Minibinder variants against a bacterial pyridoxamine 5'-phosphate oxidase N-terminal domain-containing protein

Target sequence: MAGGLAVLPVATSAADGTCDVSPKGDPAGLALVLDERTIEIPERPGNRRVDGYRNVLSNPHVGLIFFLPGRGDTLRINGRARLVREAPFFDRMVVKGNRPVLAMVVEVEQVFHHCAKAFLRSRLWEPETWQPDAVPSRPRIAKALERPEDSLAELEHYYGDQYANHLY

Starting binder sequence: GEQEEFERRRDEMLAFLEEVRARILAGESDEESRRADREEFRRLFAPLAEAAQATGDPADLFFVLRIMAVFGNRDFVNFDLDNQ

Predicted starting complex, target first:
Amino acid sequence: MAGGLAVLPVATSAADGTCDVSPKGDPAGLALVLDERTIEIPERPGNRRVDGYRNVLSNPHVGLIFFLPGRGDTLRINGRARLVREAPFFDRMVVKGNRPVLAMVVEVEQVFHHCAKAFLRSRLWEPETWQPDAVPSRPRIAKALERPEDSLAELEHYYGDQYANHLY
Amino acid sequence: GEQEEFERRRDEMLAFLEEVRARILAGESDEESRRADREEFRRLFAPLAEAAQATGDPADLFFVLRIMAVFGNRDFVNFDLDNQ
């Protein structure tokens, strides 16, 4: 069994041109290739962001970028999307008991393969260069801006084990 | 196992693509042969994509998505893999 660690940013825009870019990450269930011109991207329970899907209803054009941690290679994919609420392929995309509730089916129009110099210049895939403490931790940001009445200890617990255990 | 099956399908697709490339470079490609090549590509692509899904390895998915870039547009001959 191999697990997928790829992250897939998805760009959409409304008919008026306002945009959304949202990352998708999911081991083994990130995307399914349906045929030589079609991929689908599932939405499982637990995702509270719907702006990208609303955009697709009024403007089907989407942009995707796919990369692998540890590699500079990227694929940029442009196409037209439609939303489906049920299809036979949903059963193939169950992750930890979580079946998709929606999927974006993308008819691919362009695919570009590129070695992204941005990854090389930033050394993004070299963990020894990462500086996780360069900004306040998520609990400290939440304490300051979102949930000031919660104690820092509660927020550290919430964003620690509890958060990691409910990714779906 | 699943990875061996994917690699077999991958090697089949790569061999086919090499045959197509050789015909194009030799000037032996016409509309009839391009149509036949698109049909053969589709025949080889489906089990390759299925095999990559079965491994669940993102590198195998990346390969399949890359193959879409080679032959996944409307014009089998008109694709551009490295123009970045």
């Amino acid at each position: 069994m191999a697990g997928g660690l790829a992250v897939l940013p998805v760009a959409t825009s409304a008919a008026d041109g306002t945009c959304d870019v949202s990352p998708k990450g999911d081991p083994a269930g990130l995307a399914l290739v349906l045929d030589e011109r079609t991929i689908e991207i599932p939405e499982r329970p637990g995702n509270r962001r719907v702006d990208g899907y609303r955009n697709v209803l009024s403007n089907p054009h989407v942009g995707l970028i796919f990369f692998l941690p540890g590699r500079g290679d990227t694929l940029r994919i442009n196409g037209r999307a439609r939303l489906v609420r049920e299809a036979p392929f949903f059963d193939r995309m169950v992750v930890k008991g979580n079946r998709p509730v929606l999927a974006m089916v993308v008819e691919v129009e362009q695919v570009f393969h590129h070695c992204a110099k941005a990854f090389l210049r930033s050394r993004l895939w070299e963990p020894e260069t990462w500086q996780p403490d360069a900004v306040p931790s998520r609990p400290r940001i939440a304490k300051a801006l979102e949930r000031p009445e919660d104690s820092l200890a509660e927020l550290e617990h919430y964003y620690g084990d509890q958060y990691a255990n409910h990714l779906y | 196992g699943e990875q061996e099956e994917f690699e077999r399908r991958r090697d089949e697709m790569l061999a086919f693509l090499e045959e197509v490339r050789a015909r194009i470079l030799a000037g032996e490609s016409d509309e009839e042969s391009r149509r036949a090549d698109r049909e053969e590509f589709r025949r080889l692509f489906a089990p390759l994509a299925e095999a990559a899904q079965a491994t669940g390895d993102p590198a195998d998915l990346f390969f399949v998505l890359r193959i879409m870039a080679v032959f996944g547009n409307r014009d089998f001959v008109n694709f551009d893999l490295d123009n970045q």

All structures and binding outcomes here are computed predictions, not measurements.

Trial 1 takes the starting binder as the reference and mutates valine 64 to tyrosine and alanine 69 to serine, both in helix 3. The pair is predicted to be severely damaging. Val64 originally rests on target Val33 and Ala69 on target Val111, but the mutant cannot be placed reliably on the target. A bulky ring may crowd the first site, or a hydroxyl may suit the second poorly; the effects cannot be separated.

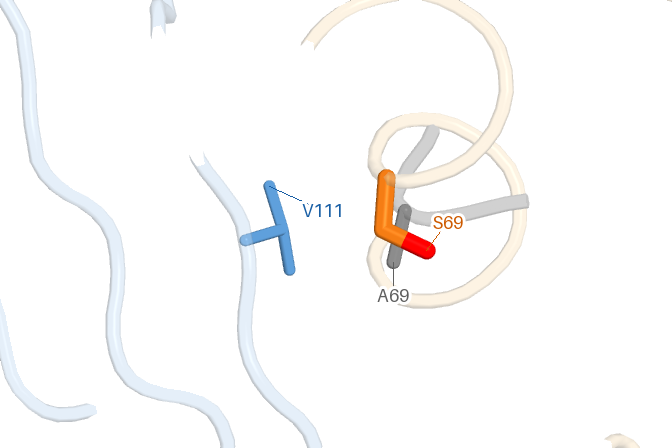
Alanine 69 to serine beside target Val111, with the old side chain gray, the new one orange and target residues blue. The close-ups each come from a single predicted structure, whose polar contacts are dashed; a bond that most other predictions lack is treated as absent in the text.

Trial 2 changes aspartate 57 to asparagine in a binder loop and is predicted to be tolerated. The neutral amide loses the contact with target Ala2, which suggests that this contact contributes little. As with every tie, the mutation is not carried forward.

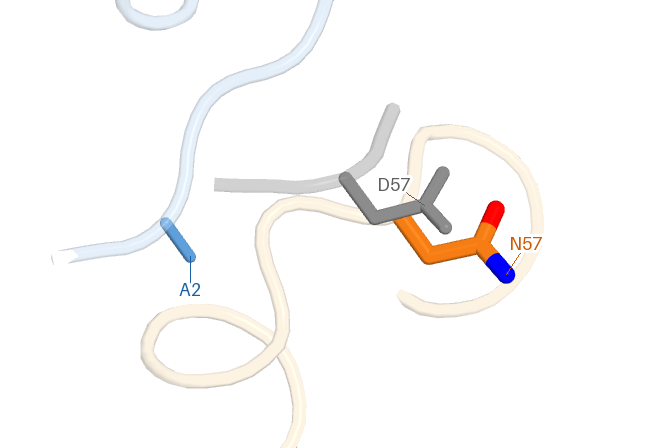
Aspartate 57 to asparagine, with target Ala2.

Trial 3, leucine 65 to proline in helix 3, underperforms in silico and is dropped. The leucine lies against target Leu75 and Ile77, whereas the proline variant has no dependable binding pose. Proline offers less hydrophobic reach and lacks the backbone NH that a helix needs, so both packing and helix shape may suffer.

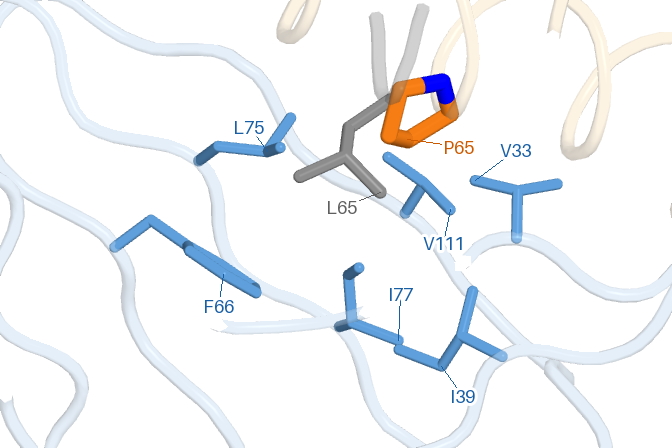
Leucine 65 to proline among target Val33, Ile39, Phe66, Leu75, Ile77 and Val111.

In trial 4, phenylalanine 62 to tyrosine in helix 3 leaves expected affinity about the same. The ring still meets target Phe66, Leu68, Asp73 and Leu75, but no longer Thr74 or His113. Elsewhere, binder Pro58 gains target Leu5 and binder Phe41 loses target Glu36. This largely hydrophobic patch appears to accept either aromatic ring.

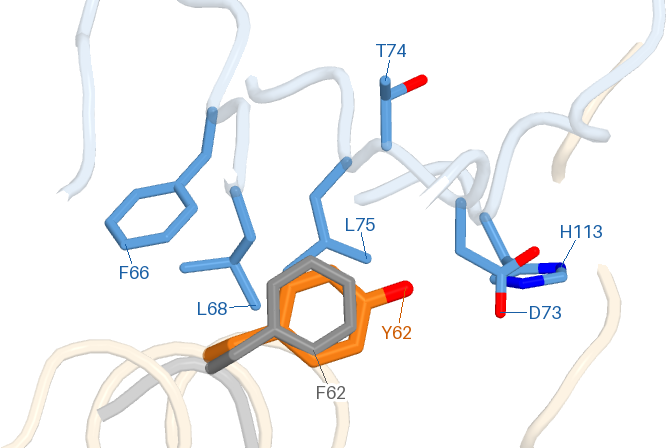
Phenylalanine 62 to tyrosine, with target Phe66, Leu68, Asp73, Thr74, Leu75 and His113.

Trial 5 combines phenylalanine 45 to arginine in helix 2 with alanine 69 to leucine in helix 3. By the score, it is level with the reference. Arg45 gives up the ring's contact with target Val33, keeps target Asp35 and Glu36, and hydrogen bonds to the Asp35 backbone. Leu69 extends beyond target Val111 to Arg37, Val108, Glu109 and Gln110, while binder Phe41 and Ala49 lose their contacts. Gains and losses may cancel.

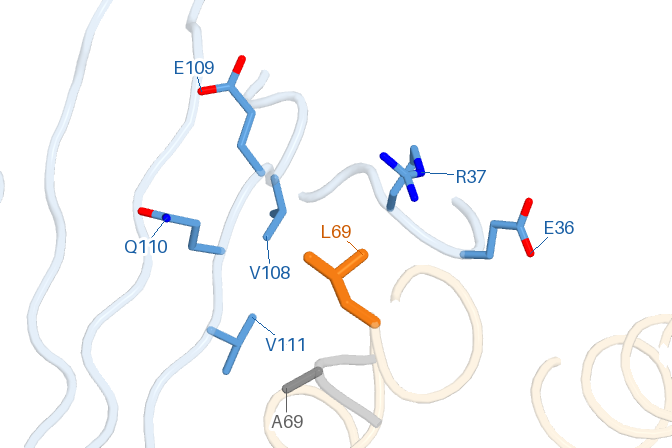
Alanine 69 to leucine near target Arg37 and Val108 through Val111, with the old binder laid onto the new pose.

Trial 6 mutates glutamate 50 to glutamine in helix 2, with little change in predicted binding. Removing the charge breaks a salt bridge to target Arg92 and leaves no stable contact, so that ion pair seems dispensable.

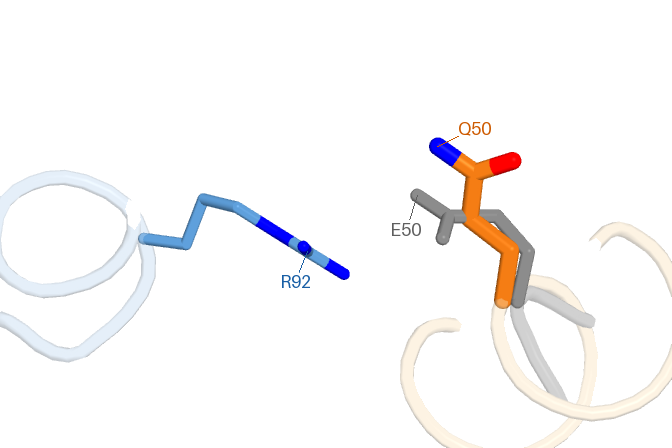
Glutamate 50 to glutamine, with target Arg92.

Trial 7, glutamine 53 to asparagine in helix 2, is expected to enhance affinity. The residue stays against target Leu32 and adds a hydrogen bond to the backbone of target Val33, although binder Phe41 loses target Glu36. Being one methylene shorter probably places the amide where it can pair with this target strand. The variant becomes the reference.

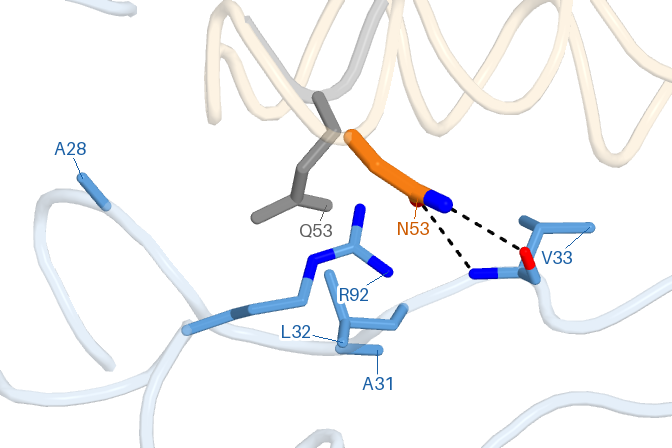
Glutamine 53 to asparagine, with target Ala28, Ala31, Leu32, Val33 and Arg92.

Trial 8 changes leucine 81 to histidine in the loop near the binder's C terminus and performs like the reference in silico. The leucine has no lasting contact, and the histidine only grazes target His114 and Cys115, apparently too lightly to matter.

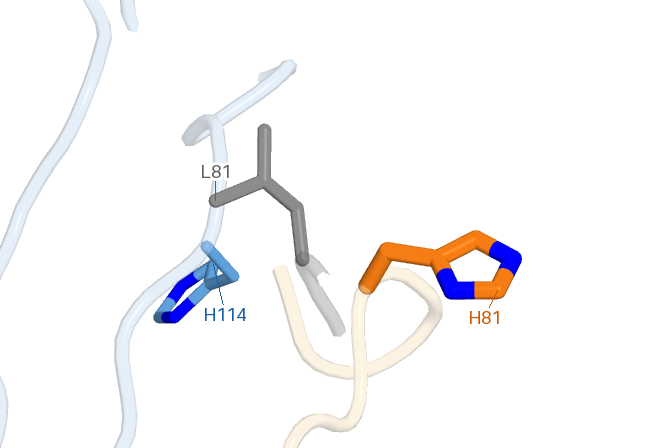
Leucine 81 to histidine near target His114, with the old binder superposed on the new pose.

With glycine 72 to valine in helix 3, trial 9 is expected to give a stronger binder. Where glycine makes no consistent contact, valine sits against target Arg37, Val108 and Glu109. Its branched hydrocarbon plausibly covers the target valine and the nonpolar stems of the charged residues. Val72 joins Asn53 in the reference.

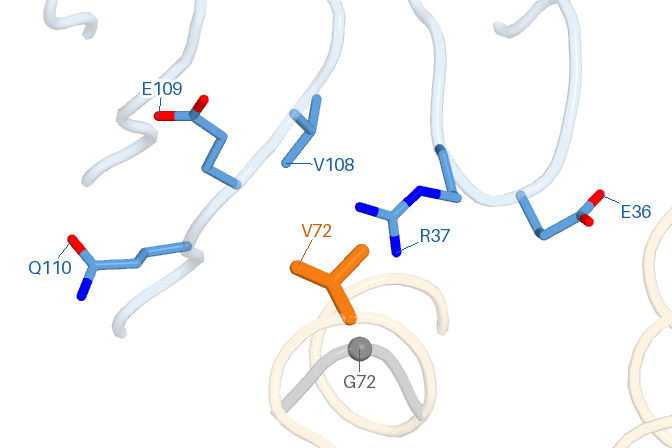
Glycine 72 to valine, with target Glu36, Arg37, Val108, Glu109 and Gln110.

Trial 10 pairs arginine 8 to glutamate in helix 1 with glutamate 50 to leucine in helix 2, and is predicted to be tolerated. Position 8 does not engage the target with either charge. Leu50 forfeits the salt bridge to target Arg92, while binder Leu65 picks up target Ile77. Once more the bridge looks unnecessary.

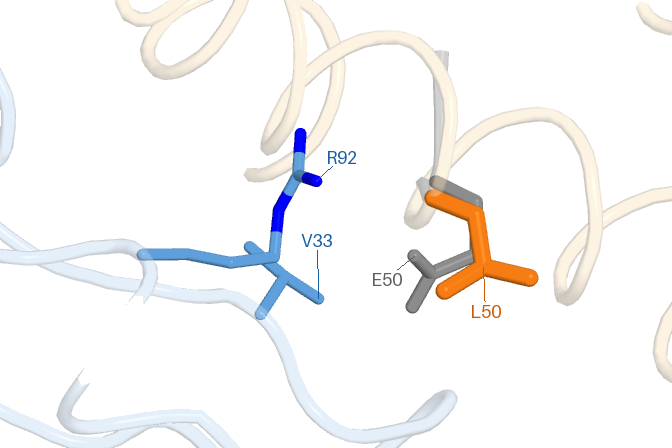
Glutamate 50 to leucine, with target Val33 and Arg92.

Trial 11, isoleucine 67 to valine in helix 3, is neither superior nor inferior by the score. Neither side chain holds a contact with the target. Binder Leu65 loses target Phe66 at no evident cost.

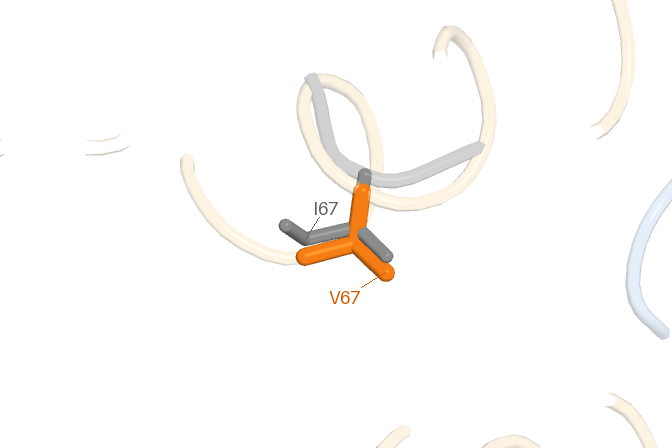
Isoleucine 67 to valine, with no target residue close enough to draw.

In trial 12, glycine 56 to valine in the loop between helices 2 and 3 has little effect on expected affinity. Glycine brushes target Pro27, Ala28 and Gly29, and valine settles on Ala28. Firmer contact with this target loop seems to add little.

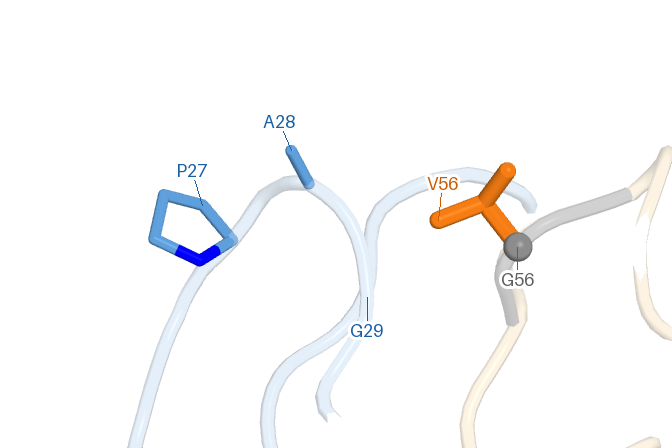
Glycine 56 to valine, with target Pro27, Ala28 and Gly29.

Trial 13 mutates alanine 69 to glycine in helix 3 and arginine 74 to aspartate in the following loop. Together they are predicted to be advantageous, and both enter the reference. Gly69 retains only a faint contact with target Val111, and position 74 has no stable partner before or after. Binder Leu65 also loses target Leu75, and binder Phe71 loses target Arg37. These contacts do not explain the gain, and neither mutation can be credited alone.

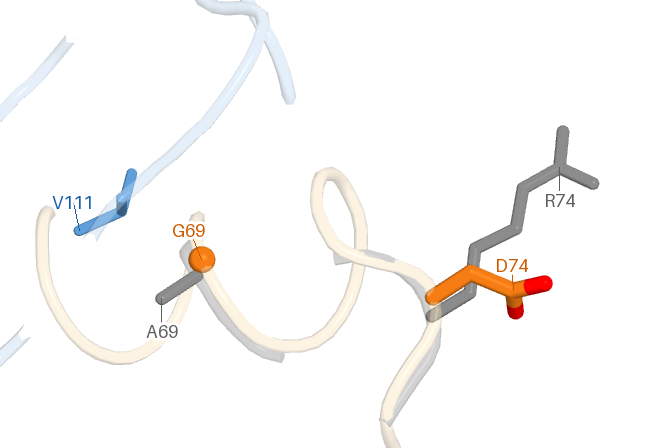
Alanine 69 to glycine and arginine 74 to aspartate, with target Val111.

Trial 14, alanine 49 to serine in helix 2, ties with the reference in silico. Both residues lie against target Val33, so there appears to be room for a hydroxyl but no reward for it.

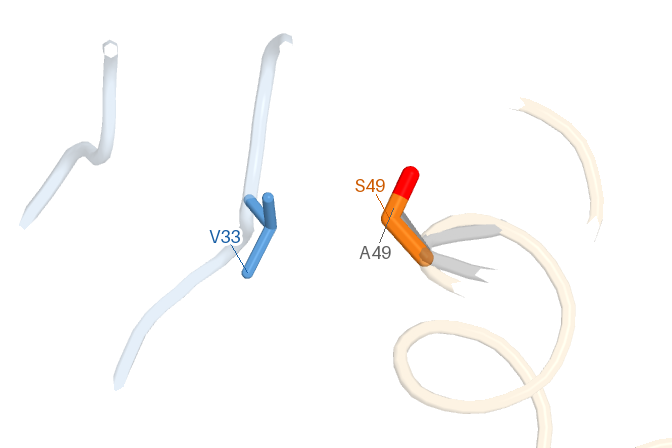
Alanine 49 to serine, with target Val33.

Trial 15 changes asparagine 53 to valine in helix 2 and is expected to reduce affinity. Valine keeps the contact with target Leu32, but its side chain cannot hydrogen bond to the backbone of target Val33. Glutamine also lacks that bond in its model, which points to the bond as asparagine's advantage. Asn53 stays.

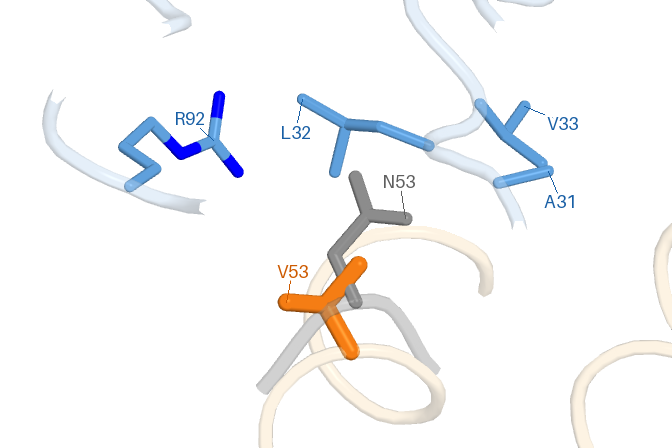
Asparagine 53 to valine, with target Ala31, Leu32, Val33 and Arg92.

In trial 16, phenylalanine 45 to alanine in helix 2 is expected to make a weaker binder. The ring spans target Val33, Asp35 and Glu36, whereas alanine scarcely reaches Glu36. Lost coverage is the likely cause, consistent with the long arginine being tolerated alongside Leu69 in trial 5. Phe45 is retained.

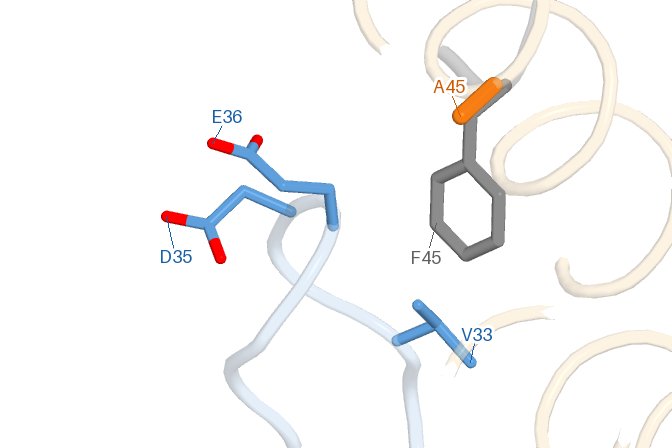
Phenylalanine 45 to alanine, with target Val33, Asp35 and Glu36.

Trial 17, valine 64 to leucine in helix 3, is predicted to be tolerated without benefit. Leucine maintains the contact with target Val33, and binder Leu65 regains target Leu75. A slightly larger aliphatic side chain evidently fits.

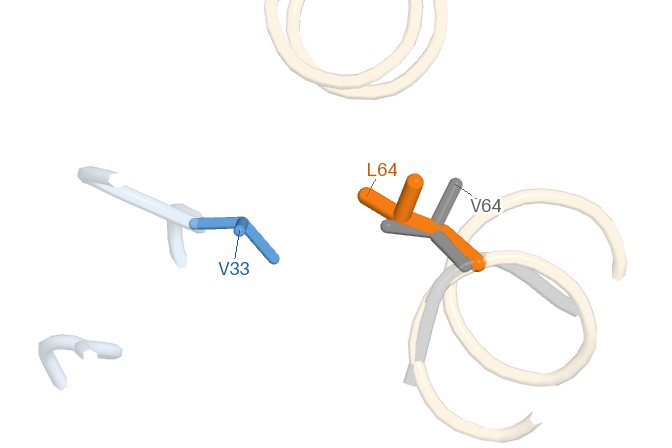
Valine 64 to leucine, with target Val33.

The best design overall is the reference from trial 13, which carries Asn53, Gly69, Val72 and Asp74. It far outperforms the starting binder in silico, and its interface is predicted with confidence.

Final binder sequence: GEQEEFERRRDEMLAFLEEVRARILAGESDEESRRADREEFRRLFAPLAEAANATGDPADLFFVLRIMGVFVNDDFVNFDLDNQ

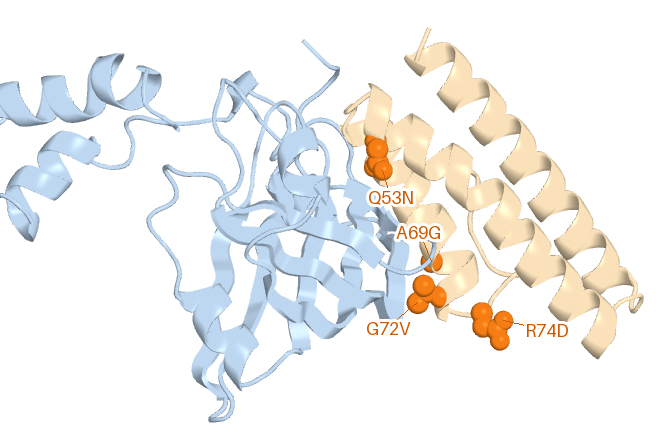
The final complex, with the target pale blue, the binder pale orange and the side chains that differ from the start as orange spheres.

The predictions favor a binder that lays the hydrophobic face of helix 3 across the target's strands. That face has an aromatic ring at 62 against target Phe66, Leu68 and Leu75, valine or leucine at 64 against target Val33, and leucine at 65 against target Phe66 and Ile77. Valine at 72 extends it to target Arg37, Val108 and Glu109. Binder Leu61 and Met68 also line the interface but are untested. In helix 2, the models favor a large side chain at 45 over target Asp35 and Glu36, and asparagine at 53 to hydrogen bond to the backbone of target Val33. Binder Gly69 and Asp74 are favored as a pair, for reasons the contacts leave open.

The salt bridge from binder position 50 appears optional, and added contacts from loop positions 56 and 81 bring no predicted gain. The predictions argue against proline at 65, alanine at 45, valine in place of asparagine at 53, and the combination of tyrosine at 64 with serine at 69.